# Editing an antibody Fv against a Listeria BIG2 domain-containing protein

The target is a BIG2 domain-containing protein from Listeria monocytogenes.

Target sequence: MEPTSVTVDSASKTVKVGETIKITAGVLPSGAPQDVTFTSSDEAKATVANDGTLTGVAKTTSAITVKVKTVSKPSIFKDVSVTVTDA

Starting Fv, with heavy and light chains each numbered sequentially: VH: EVQLVESGGSVVQPGRALRLSCAASGITFSTGLMYWVRQAPGKGLEWLGYIVVIGGITYYADSVKGRFTISRDNSKNTLYLQMNSLRIEDTAVYYCAKLLIDEDDDDLRTEVWGQGTTVTVSS VL: QSVLTQPRSVSGSPGQSVTISCTGTSSDVLDDKGVSWYQQHPGKAPKFMIYDVSKRASGVPDRFSGSKSGNTASLIISGLQAEDEADYYCSSRLSNNTRVFGGGTQLTVL

Co-folded model of the target and the binder:
Amino acid sequence: MEPTSVTVDSASKTVKVGETIKITAGVLPSGAPQDVTFTSSDEAKATVANDGTLTGVAKTTSAITVKVKTVSKPSIFKDVSVTVTDA
Amino acid sequence: EVQLVESGGSVVQPGRALRLSCAASGITFSTGLMYWVRQAPGKGLEWLGYIVVIGGITYYADSVKGRFTISRDNSKNTLYLQMNSLRIEDTAVYYCAKLLIDEDDDDLRTEVWGQGTTVTVSS
Amino acid sequence: QSVLTQPRSVSGSPGQSVTISCTGTSSDVLDDKGVSWYQQHPGKAPKFMIYDVSKRASGVPDRFSGSKSGNTASLIISGLQAEDEADYYCSSRLSNNTRVFGGGTQLTVL
Repeated sequence: MEPTSVTVDSASKTVKVGETIKITAGVLPSGAPQDVTFTSSDEAKATVANDGTLTGVAKTTSAITVKVKTVSKPSIFKDVSVTVTDA
Repeated sequence: EVQLVESGGSVVQPGRALRLSCAASGITFSTGLMYWVRQAPGKGLEWLGYIVVIGGITYYADSVKGRFTISRDNSKNTLYLQMNSLRIEDTAVYYCAKLLIDEDDDDLRTEVWGQGTTVTVSS
Repeated sequence: QSVLTQPRSVSGSPGQSVTISCTGTSSDVLDDKGVSWYQQHPGKAPKFMIYDVSKRASGVPDRFSGSKSGNTASLIISGLQAEDEADYYCSSRLSNNTRVFGGGTQLTVL
């Protein structure tokens, strides 16, 4: 079974500088491979670990993007908008 | 005026520990990312890890995970690299670096690097 | 061995353009947000030149430019000058939040 979509717990996230929050992702259909990768569009503003842990690095002036891709079919992904606020 | 200065490099035997320091001046230390990079003699650059300075959250390269620890003391504007269980392969010049972004323009970026400190691991 | 492959050396004459390549060992190593280029003169620390594939770091002359096509990033130096003689490293982010550097390219200006 091939993935058809990525689900996320929120389409947008806010995190303070120096704090962490979690992006929770899933893959549909449930019988498809479930592994995903997370990529920050600007690590100077926020970093994201392989488990979805998002870390605020510096305050954003405009939101950045975390792209959540399926490992088995990277053309299947979901974007999460991220805003980093002052600590 | 912005400056990073590494110190603490020396000649040590395998199995020993060593702590490197990276003192910052002329910048706001407590924000952003800082990281360590090393360069073995005659070889290329190797990224070791980084710290999100204000929160102290760290990430490491697989080659040093479990042996090296990155930390900082914001009151002293100093980044540290604790190196345990040193091996001959850890012989290198060690650099610290900090990413700087202009307060008014996110596209005006640079990195400040120190001049490096030399660690030699030999029997 | 790095997962990023660079030529060992390239050369050019003053005023010419040279291109330094950086090729990933798999198609997901290089992306358009994680590629940087560094210049290193002998005995000196690396200098941050290009980030996010094609954006110049502050103070870097516009004769330095970067691009990416498929699994290969390129650093292009136009109007080559004697002081451009140095080692050049590409760097990319891995999914485990670490960075890797290419093996480096020695540029000689003749």

All structures and effects on binding described here come from computer prediction, so they are plausible estimates rather than measurements.

## 1. Heavy G55N/L108A

Relative to the starting design, heavy G55N/L108A is predicted to strengthen the association with the target. Heavy G55, in CDR-H2, only grazes target G18, and asparagine extends that light contact to target T20 and T55. Heavy position 108, in CDR-H3, has no lasting contact as either leucine or alanine.

Elsewhere, heavy L33 settles against target E43, heavy Y59 meets target V48, and light R93 gains a hydrogen bond to the backbone of target S41, while heavy I54 leaves target V17. The benefit may come from this broader reseating, and neither edit can be credited alone. Both are carried forward.

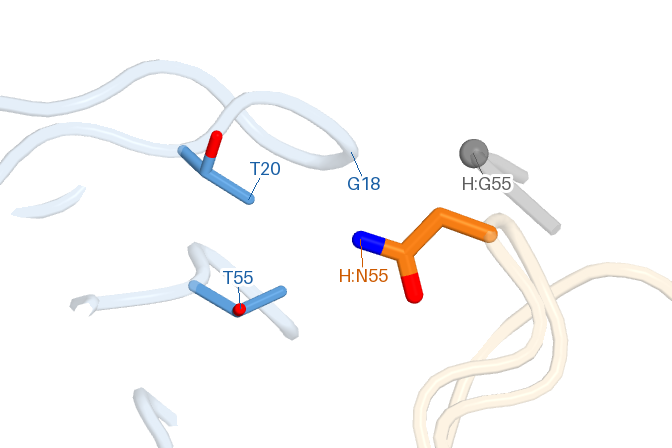
Heavy G55N beside target G18, T20 and T55, with the old side chain in gray, the new one in orange and target residues in blue. Throughout, dashed lines are the polar contacts of just the one model drawn; the text follows the consensus of the predictions, so the two can differ.

## 2. Heavy I54Y

Carrying heavy I54Y, the modeled complex appears less stable than that of the best design so far. The isoleucine, in CDR-H2, rests against target G18, whereas the larger tyrosine also reaches target V17 and A87. Heavy N55 gains packing with target G18, and heavy D106 gains a hydrogen bond to the backbone of target T61.

These added contacts do not explain the setback, and they show that touching more of the target need not make a better design. The edit is dropped.

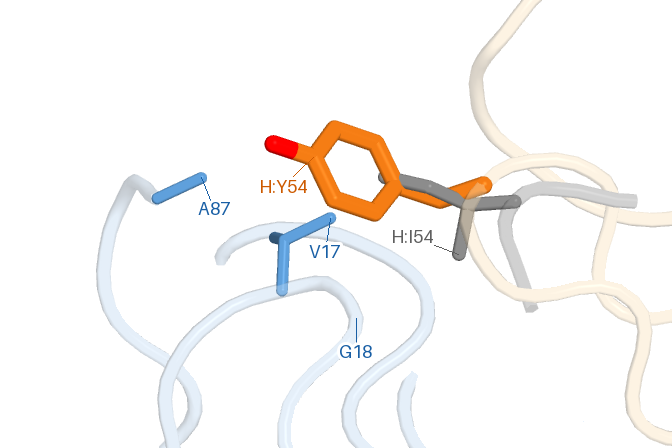
Heavy I54Y with target V17, G18 and A87.

## 3. Heavy D106S

What is modeled in this case is heavy D106S, and it appears to leave binding about the same. The aspartate, in CDR-H3, forms a salt bridge with target K45 and both packs against and hydrogen-bonds to target T61. Serine is shorter and uncharged, and it merely brushes these residues.

One interpretation is that the aspartate's interactions roughly repay the cost of stripping water from its charge, leaving little net benefit to lose. Heavy D106 stays.

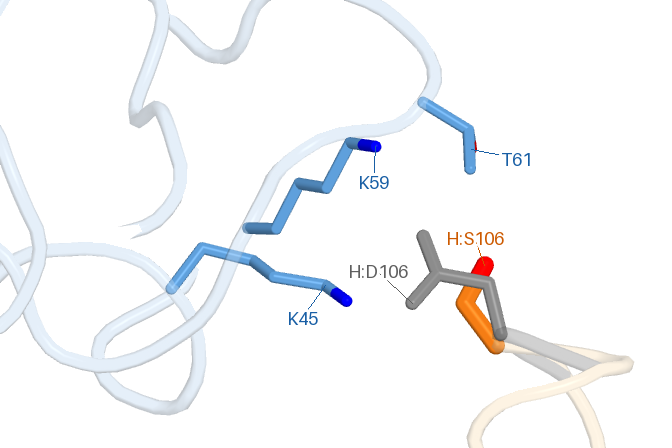
Heavy D106S with target K45, K59 and T61.

## 4. Heavy Y50F/I57L/Y59L

Heavy Y50F/I57L/Y59L appears to have essentially no effect on predicted binding. All three positions lie in CDR-H2. The conservative edits preserve their contacts, with heavy F50 against target T47 and heavy L57 against target T55. Heavy L59, however, gives up the tyrosine's hydrogen bond to target T47 and its packing with target T47 and V48.

Light R93 also lets go of target S41, while heavy I54 regains target V17. Either the lost contacts are worth little here or the changes offset one another. None of these edits is kept.

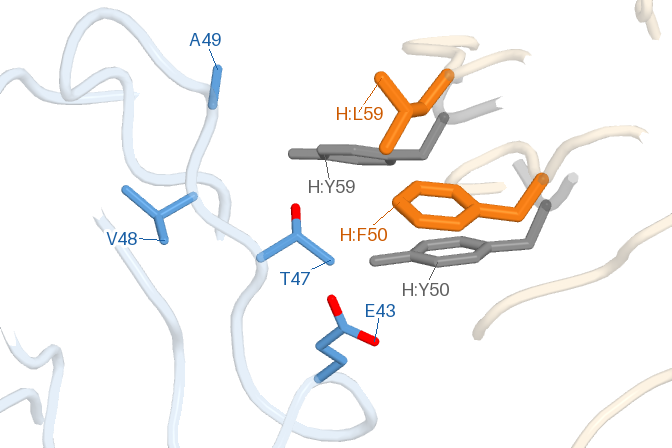
Heavy Y59L and Y50F with target E43, T47, V48 and A49.

## 5. Light N96K

Relative to the best design so far, light N96K is predicted to weaken the association with the target. The asparagine, in CDR-L3, only skims target N50, and lysine lies more fully against it. However, neighboring light N97 loses its hydrogen bond to the backbone of target F38, and heavy Y59 loses its packing with target V48.

A long, charged side chain may disturb how this loop sits, costing more than its own contact provides. Light N96 is retained.

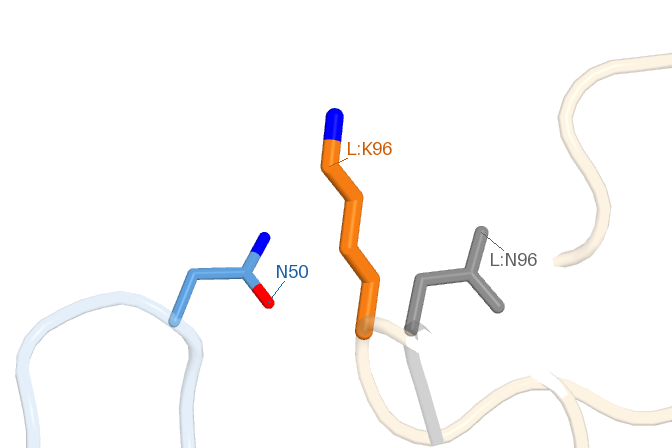
Light N96K with target N50.

## 6. Heavy E111Q

With heavy E111Q, the computed complex appears more stable than that of the best design so far. The edit removes a negative charge from CDR-H3 while preserving side-chain size, and neither residue makes a sustained contact with the target.

Heavy I54 shifts from target G18 to V17, heavy N55 packs against target G18, and light S95 meets target T37. The salt bridge between light R99 and target E43 is lost. The benefit is presumably indirect, perhaps through loop shape or reduced repulsion from the acidic target D42 and E43. This mutant becomes the best design so far.

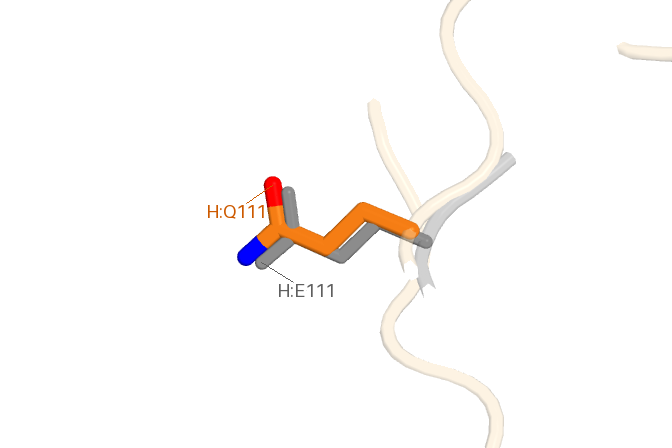
Heavy E111Q, with no target residue near enough to be drawn.

## 7. Heavy I54Y

Here heavy I54Y is modeled in the presence of heavy Q111, and it appears to impair binding. The isoleucine now lies against target V17, and tyrosine again spreads across target V17, G18 and A87. Across the interface, light S95 loses its contact with target T37.

Fitting the ring against all of these residues may shift the Fv unfavorably, although the contacts alone do not establish that. The edit is set aside.

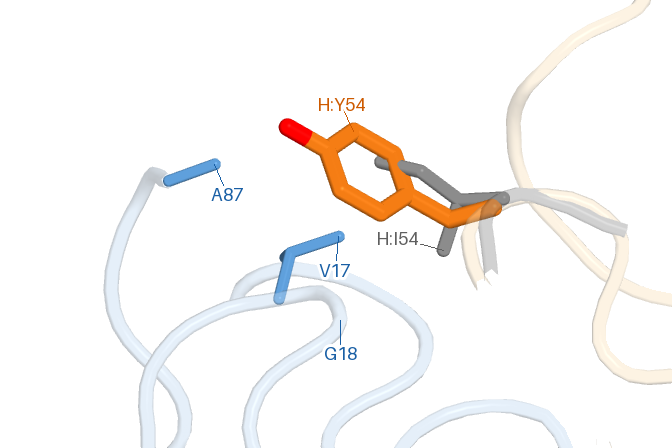
Heavy I54Y beside target V17, G18 and A87.

## 8. Heavy Y50N/I54Y/D106E

Heavy Y50N/I54Y/D106E appears to improve predicted binding. Heavy Y50 has only glancing contact with target E43 and T47, and asparagine withdraws from both. Heavy position 54 exchanges target V17 for G18, so this time the tyrosine does not extend to target V17 or A87. Heavy E106 keeps the salt bridge with target K45 and the hydrogen bond to target T61. With its extra methylene group, it also packs against both and bonds to the backbone of target T61.

CDR-L3 rearranges too. Light N96 gains hydrogen bonds from its backbone to target F38 and N50 and packs against target A49. Meanwhile, light R93 loses packing with target E43, and the light N97 side chain loses its bond to the backbone of target V48.

Glutamate's reach may help, and the smaller heavy N50 may allow a seating that accommodates heavy Y54, but the contributions cannot be separated. All three edits are carried forward, including one that is unfavorable alone.

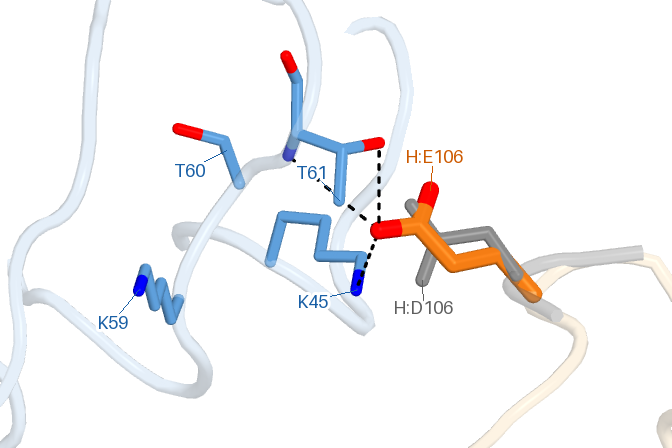
Heavy D106E with target K45, K59, T60 and T61.

## 9. Heavy Y59R

Compared with the best design so far, heavy Y59R is expected to weaken the association with the target. Tyrosine hydrogen-bonds to target T47 and lies against target T47 and A49. Arginine instead forms a salt bridge with target E43 and a hydrogen bond to the backbone of target V48.

Light K33 and N97 gain bonds to the target backbone, but light R93 loses its hold on target T39 and S41. Because light R93 already pairs with target E43, another positive charge may compete with it. Heavy Y59 stays.

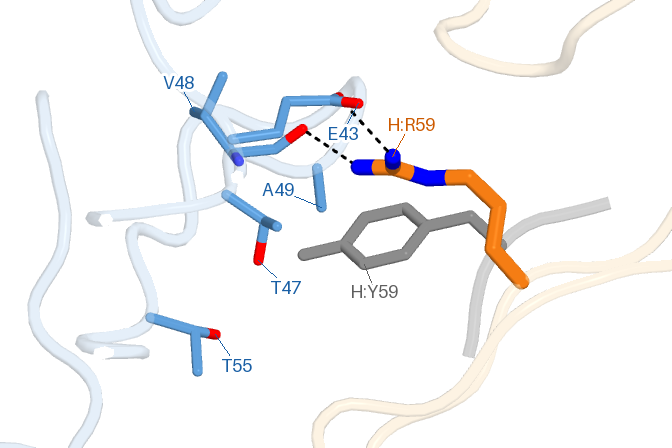
Heavy Y59R with target E43, T47, V48, A49 and T55.

## 10. Heavy G32L/light N97Q

Carrying heavy G32L/light N97Q, the predicted complex appears far less stable than that of the best design so far. Before the edits, heavy G32 in CDR-H1 just reaches target V57, while light N97 packs against target T47 and pairs backbone to backbone with target V48.

The mutant cannot be placed reliably on the target, so its contacts are unknown. Replacing glycine may crowd or strain CDR-H1, and the longer glutamine may upset the fit of CDR-L3. Either could be responsible, and both edits are dropped.

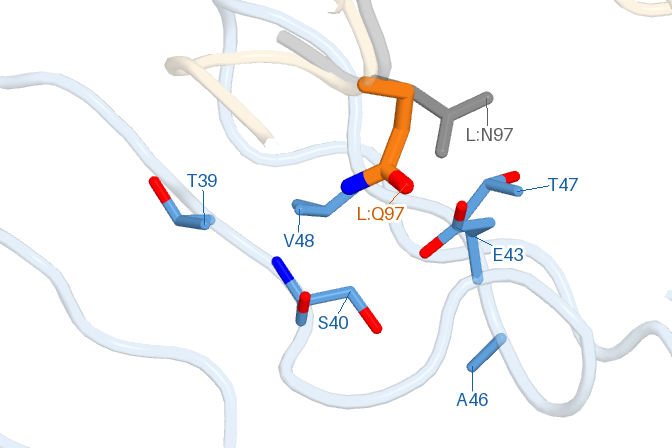
Light N97Q with target T39, S40, E43, A46, T47 and V48.

## 11. Heavy I57L/A108L/Q111L

The mutant modeled here is heavy I57L/A108L/Q111L, and it appears to impair binding severely. Heavy I57 lightly touches target T20 and T55, and leucine sits more firmly against target T55. Heavy positions 108 and 111 make no persistent target contact before or after.

The contacts do not account for so large a loss. Since heavy I57L is tolerated within mutant 4, suspicion falls on the CDR-H3 leucines, whose hydrophobic bulk might reshape the loop. None of the edits is kept.

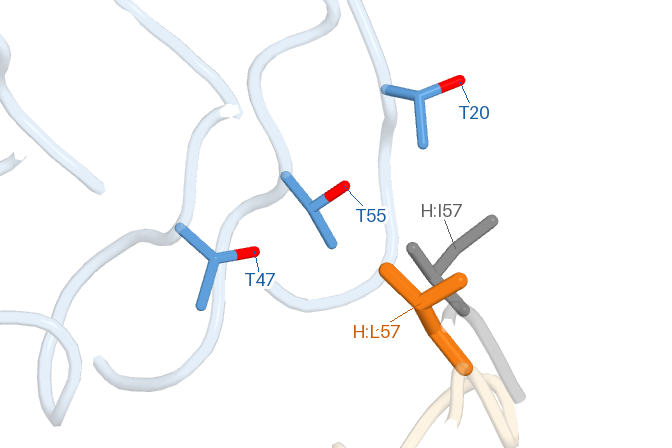
Heavy I57L with target T20, T47 and T55.

## 12. Heavy G32D/L33S/R109P

Heavy G32D/L33S/R109P appears to impair predicted binding greatly. In the best design so far, heavy G32 grazes target V57, heavy L33 packs against target E43 and V57, and heavy R109 in CDR-H3 forms a salt bridge with target D42.

No trustworthy bound arrangement emerges for the mutant, but chemistry suggests several causes. Aspartate adds negative charge facing an already acidic site, serine removes hydrophobic packing, and proline both removes the positive charge and constrains the backbone. The blame cannot be apportioned, and all three edits are discarded.

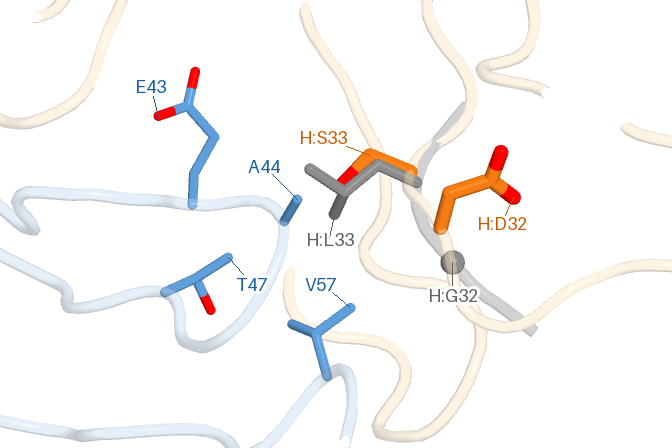
Heavy L33S and G32D, with the mutant laid onto the earlier design's pose, beside target E43, A44, T47 and V57.

## 13. Light D28S/N96R

Relative to the best design so far, light D28S/N96R is predicted to weaken the association sharply. Light D28, in CDR-L1, rests against target P74, a contact that serine loses. Light N96 hydrogen-bonds through its backbone to target F38 and N50, bonds through its side chain to the backbone of target N50, and packs against target A49 and N50. Arginine retains only the packing with target N50, and light N97 loses its backbone pairing with target V48.

As with lysine in mutant 5, a long cationic side chain seems to unsettle CDR-L3, though light D28S may contribute. Neither edit is kept.

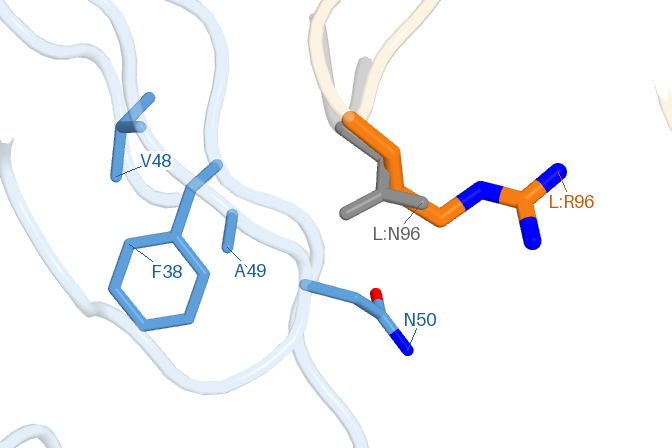
Light N96R with target F38, V48, A49 and N50.

## 14. Light N96A/N97D

With light N96A/N97D, the modeled complex appears much less stable than that of the best design so far. Alanine still packs against target A49 and N50 but makes none of the hydrogen bonds of light N96. Light D97 loses the packing with target T47 and the backbone pairing with target V48, which it now only brushes. Light R93 also loses packing with target S41.

Side-chain edits can thus remove backbone bonds, probably by changing the loop's shape or position. The new negative charge may also be unwelcome near target E43. Both asparagines are retained.

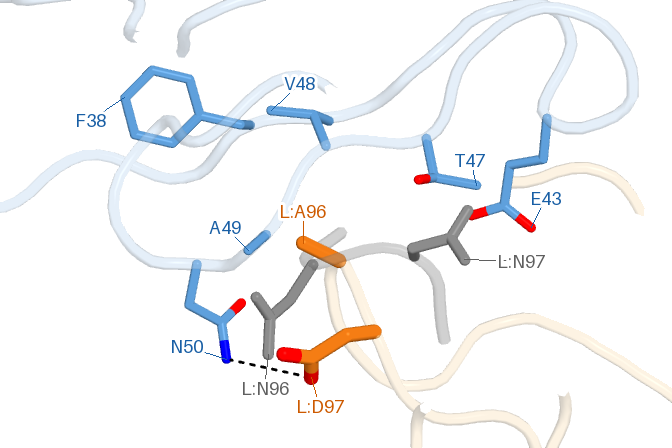
Light N96A and N97D with target F38, E43, T47, V48, A49 and N50.

## 15. Light R93M

What is modeled in this case is light R93M, and it appears to impair binding greatly. The arginine, in CDR-L3, lies against target T39 and S41, hydrogen-bonds to the backbone of target S40 and S41, and forms a salt bridge with target E43. Methionine has neither the charge nor the hydrogen-bond donors, and it simply packs against target E43.

Light N96 also loses much of its grip. New bonds from light N97 to the target backbone and a salt bridge between light D32 and target K69 do not compensate. This single edit suggests that the guanidinium group anchors the loop. Light R93 stays.

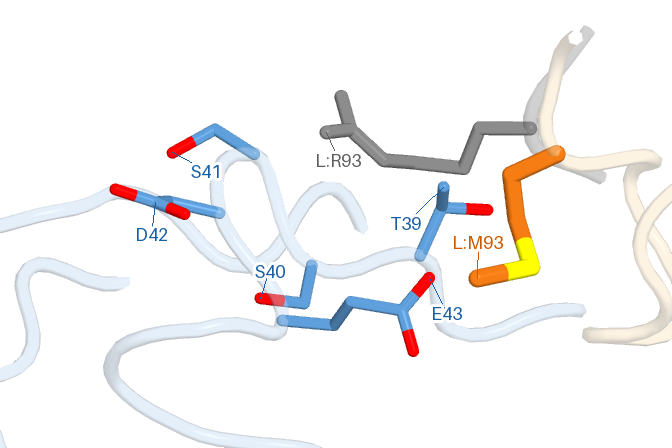
Light R93M with target T39, S40, S41, D42 and E43.

## What this target wants from a binder

The best design overall carries heavy Y50N/I54Y/G55N/D106E/L108A/E111Q, from mutants 1, 6 and 8, with the light chain unchanged. It is predicted to bind far better than the starting design, and its interface is modeled with confidence.

Final sequence: VH: EVQLVESGGSVVQPGRALRLSCAASGITFSTGLMYWVRQAPGKGLEWLGNIVVYNGITYYADSVKGRFTISRDNSKNTLYLQMNSLRIEDTAVYYCAKLLIDEDDEDARTQVWGQGTTVTVSS VL: QSVLTQPRSVSGSPGQSVTISCTGTSSDVLDDKGVSWYQQHPGKAPKFMIYDVSKRASGVPDRFSGSKSGNTASLIISGLQAEDEADYYCSSRLSNNTRVFGGGTQLTVL

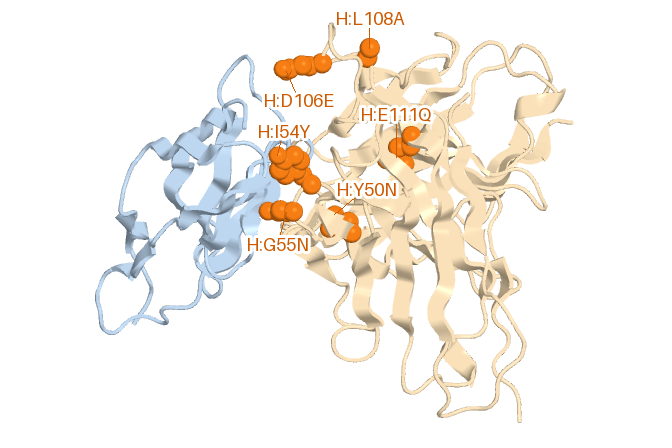
The whole final complex, with the target in pale blue, the binder in pale orange and side chains that differ from the start as orange spheres.

The predictions favor a polar CDR-L3 that hydrogen-bonds to the target's backbone. The clearest preference is for arginine at light 93, facing target S40, S41 and E43. Compact, neutral asparagines are favored at light 96 and 97, along target F38 and V48 to N50. Light R99 and heavy R109 supply further positive charge for target E43 and D42, respectively.

On the heavy chain, the favored design sets hydrophobic L33 and V52 against target V57, heavy L99 against target A44, and the aromatic heavy Y59 against target T47 and A49. Heavy N55 hydrogen-bonds to the backbone of target G18. Heavy E106 reaches target K45 and T61, although the serine mutant suggests that charge is not essential there. Away from the contacts, the predictions favor neutral glutamine over glutamate at heavy 111 and, less certainly, a small residue at heavy 108.

The predictions argue against methionine at light 93, long positive side chains at light 96, and arginine at heavy 59. Heavy I54Y is favored only in combination with other edits. Replacing heavy G32, L33 or R109 or light N97, or placing leucines at heavy 108 and 111, also looks risky, though that evidence comes from combined edits. Above all, a new local contact seldom improves the prediction when CDR-L3 loses part of its hold on the target.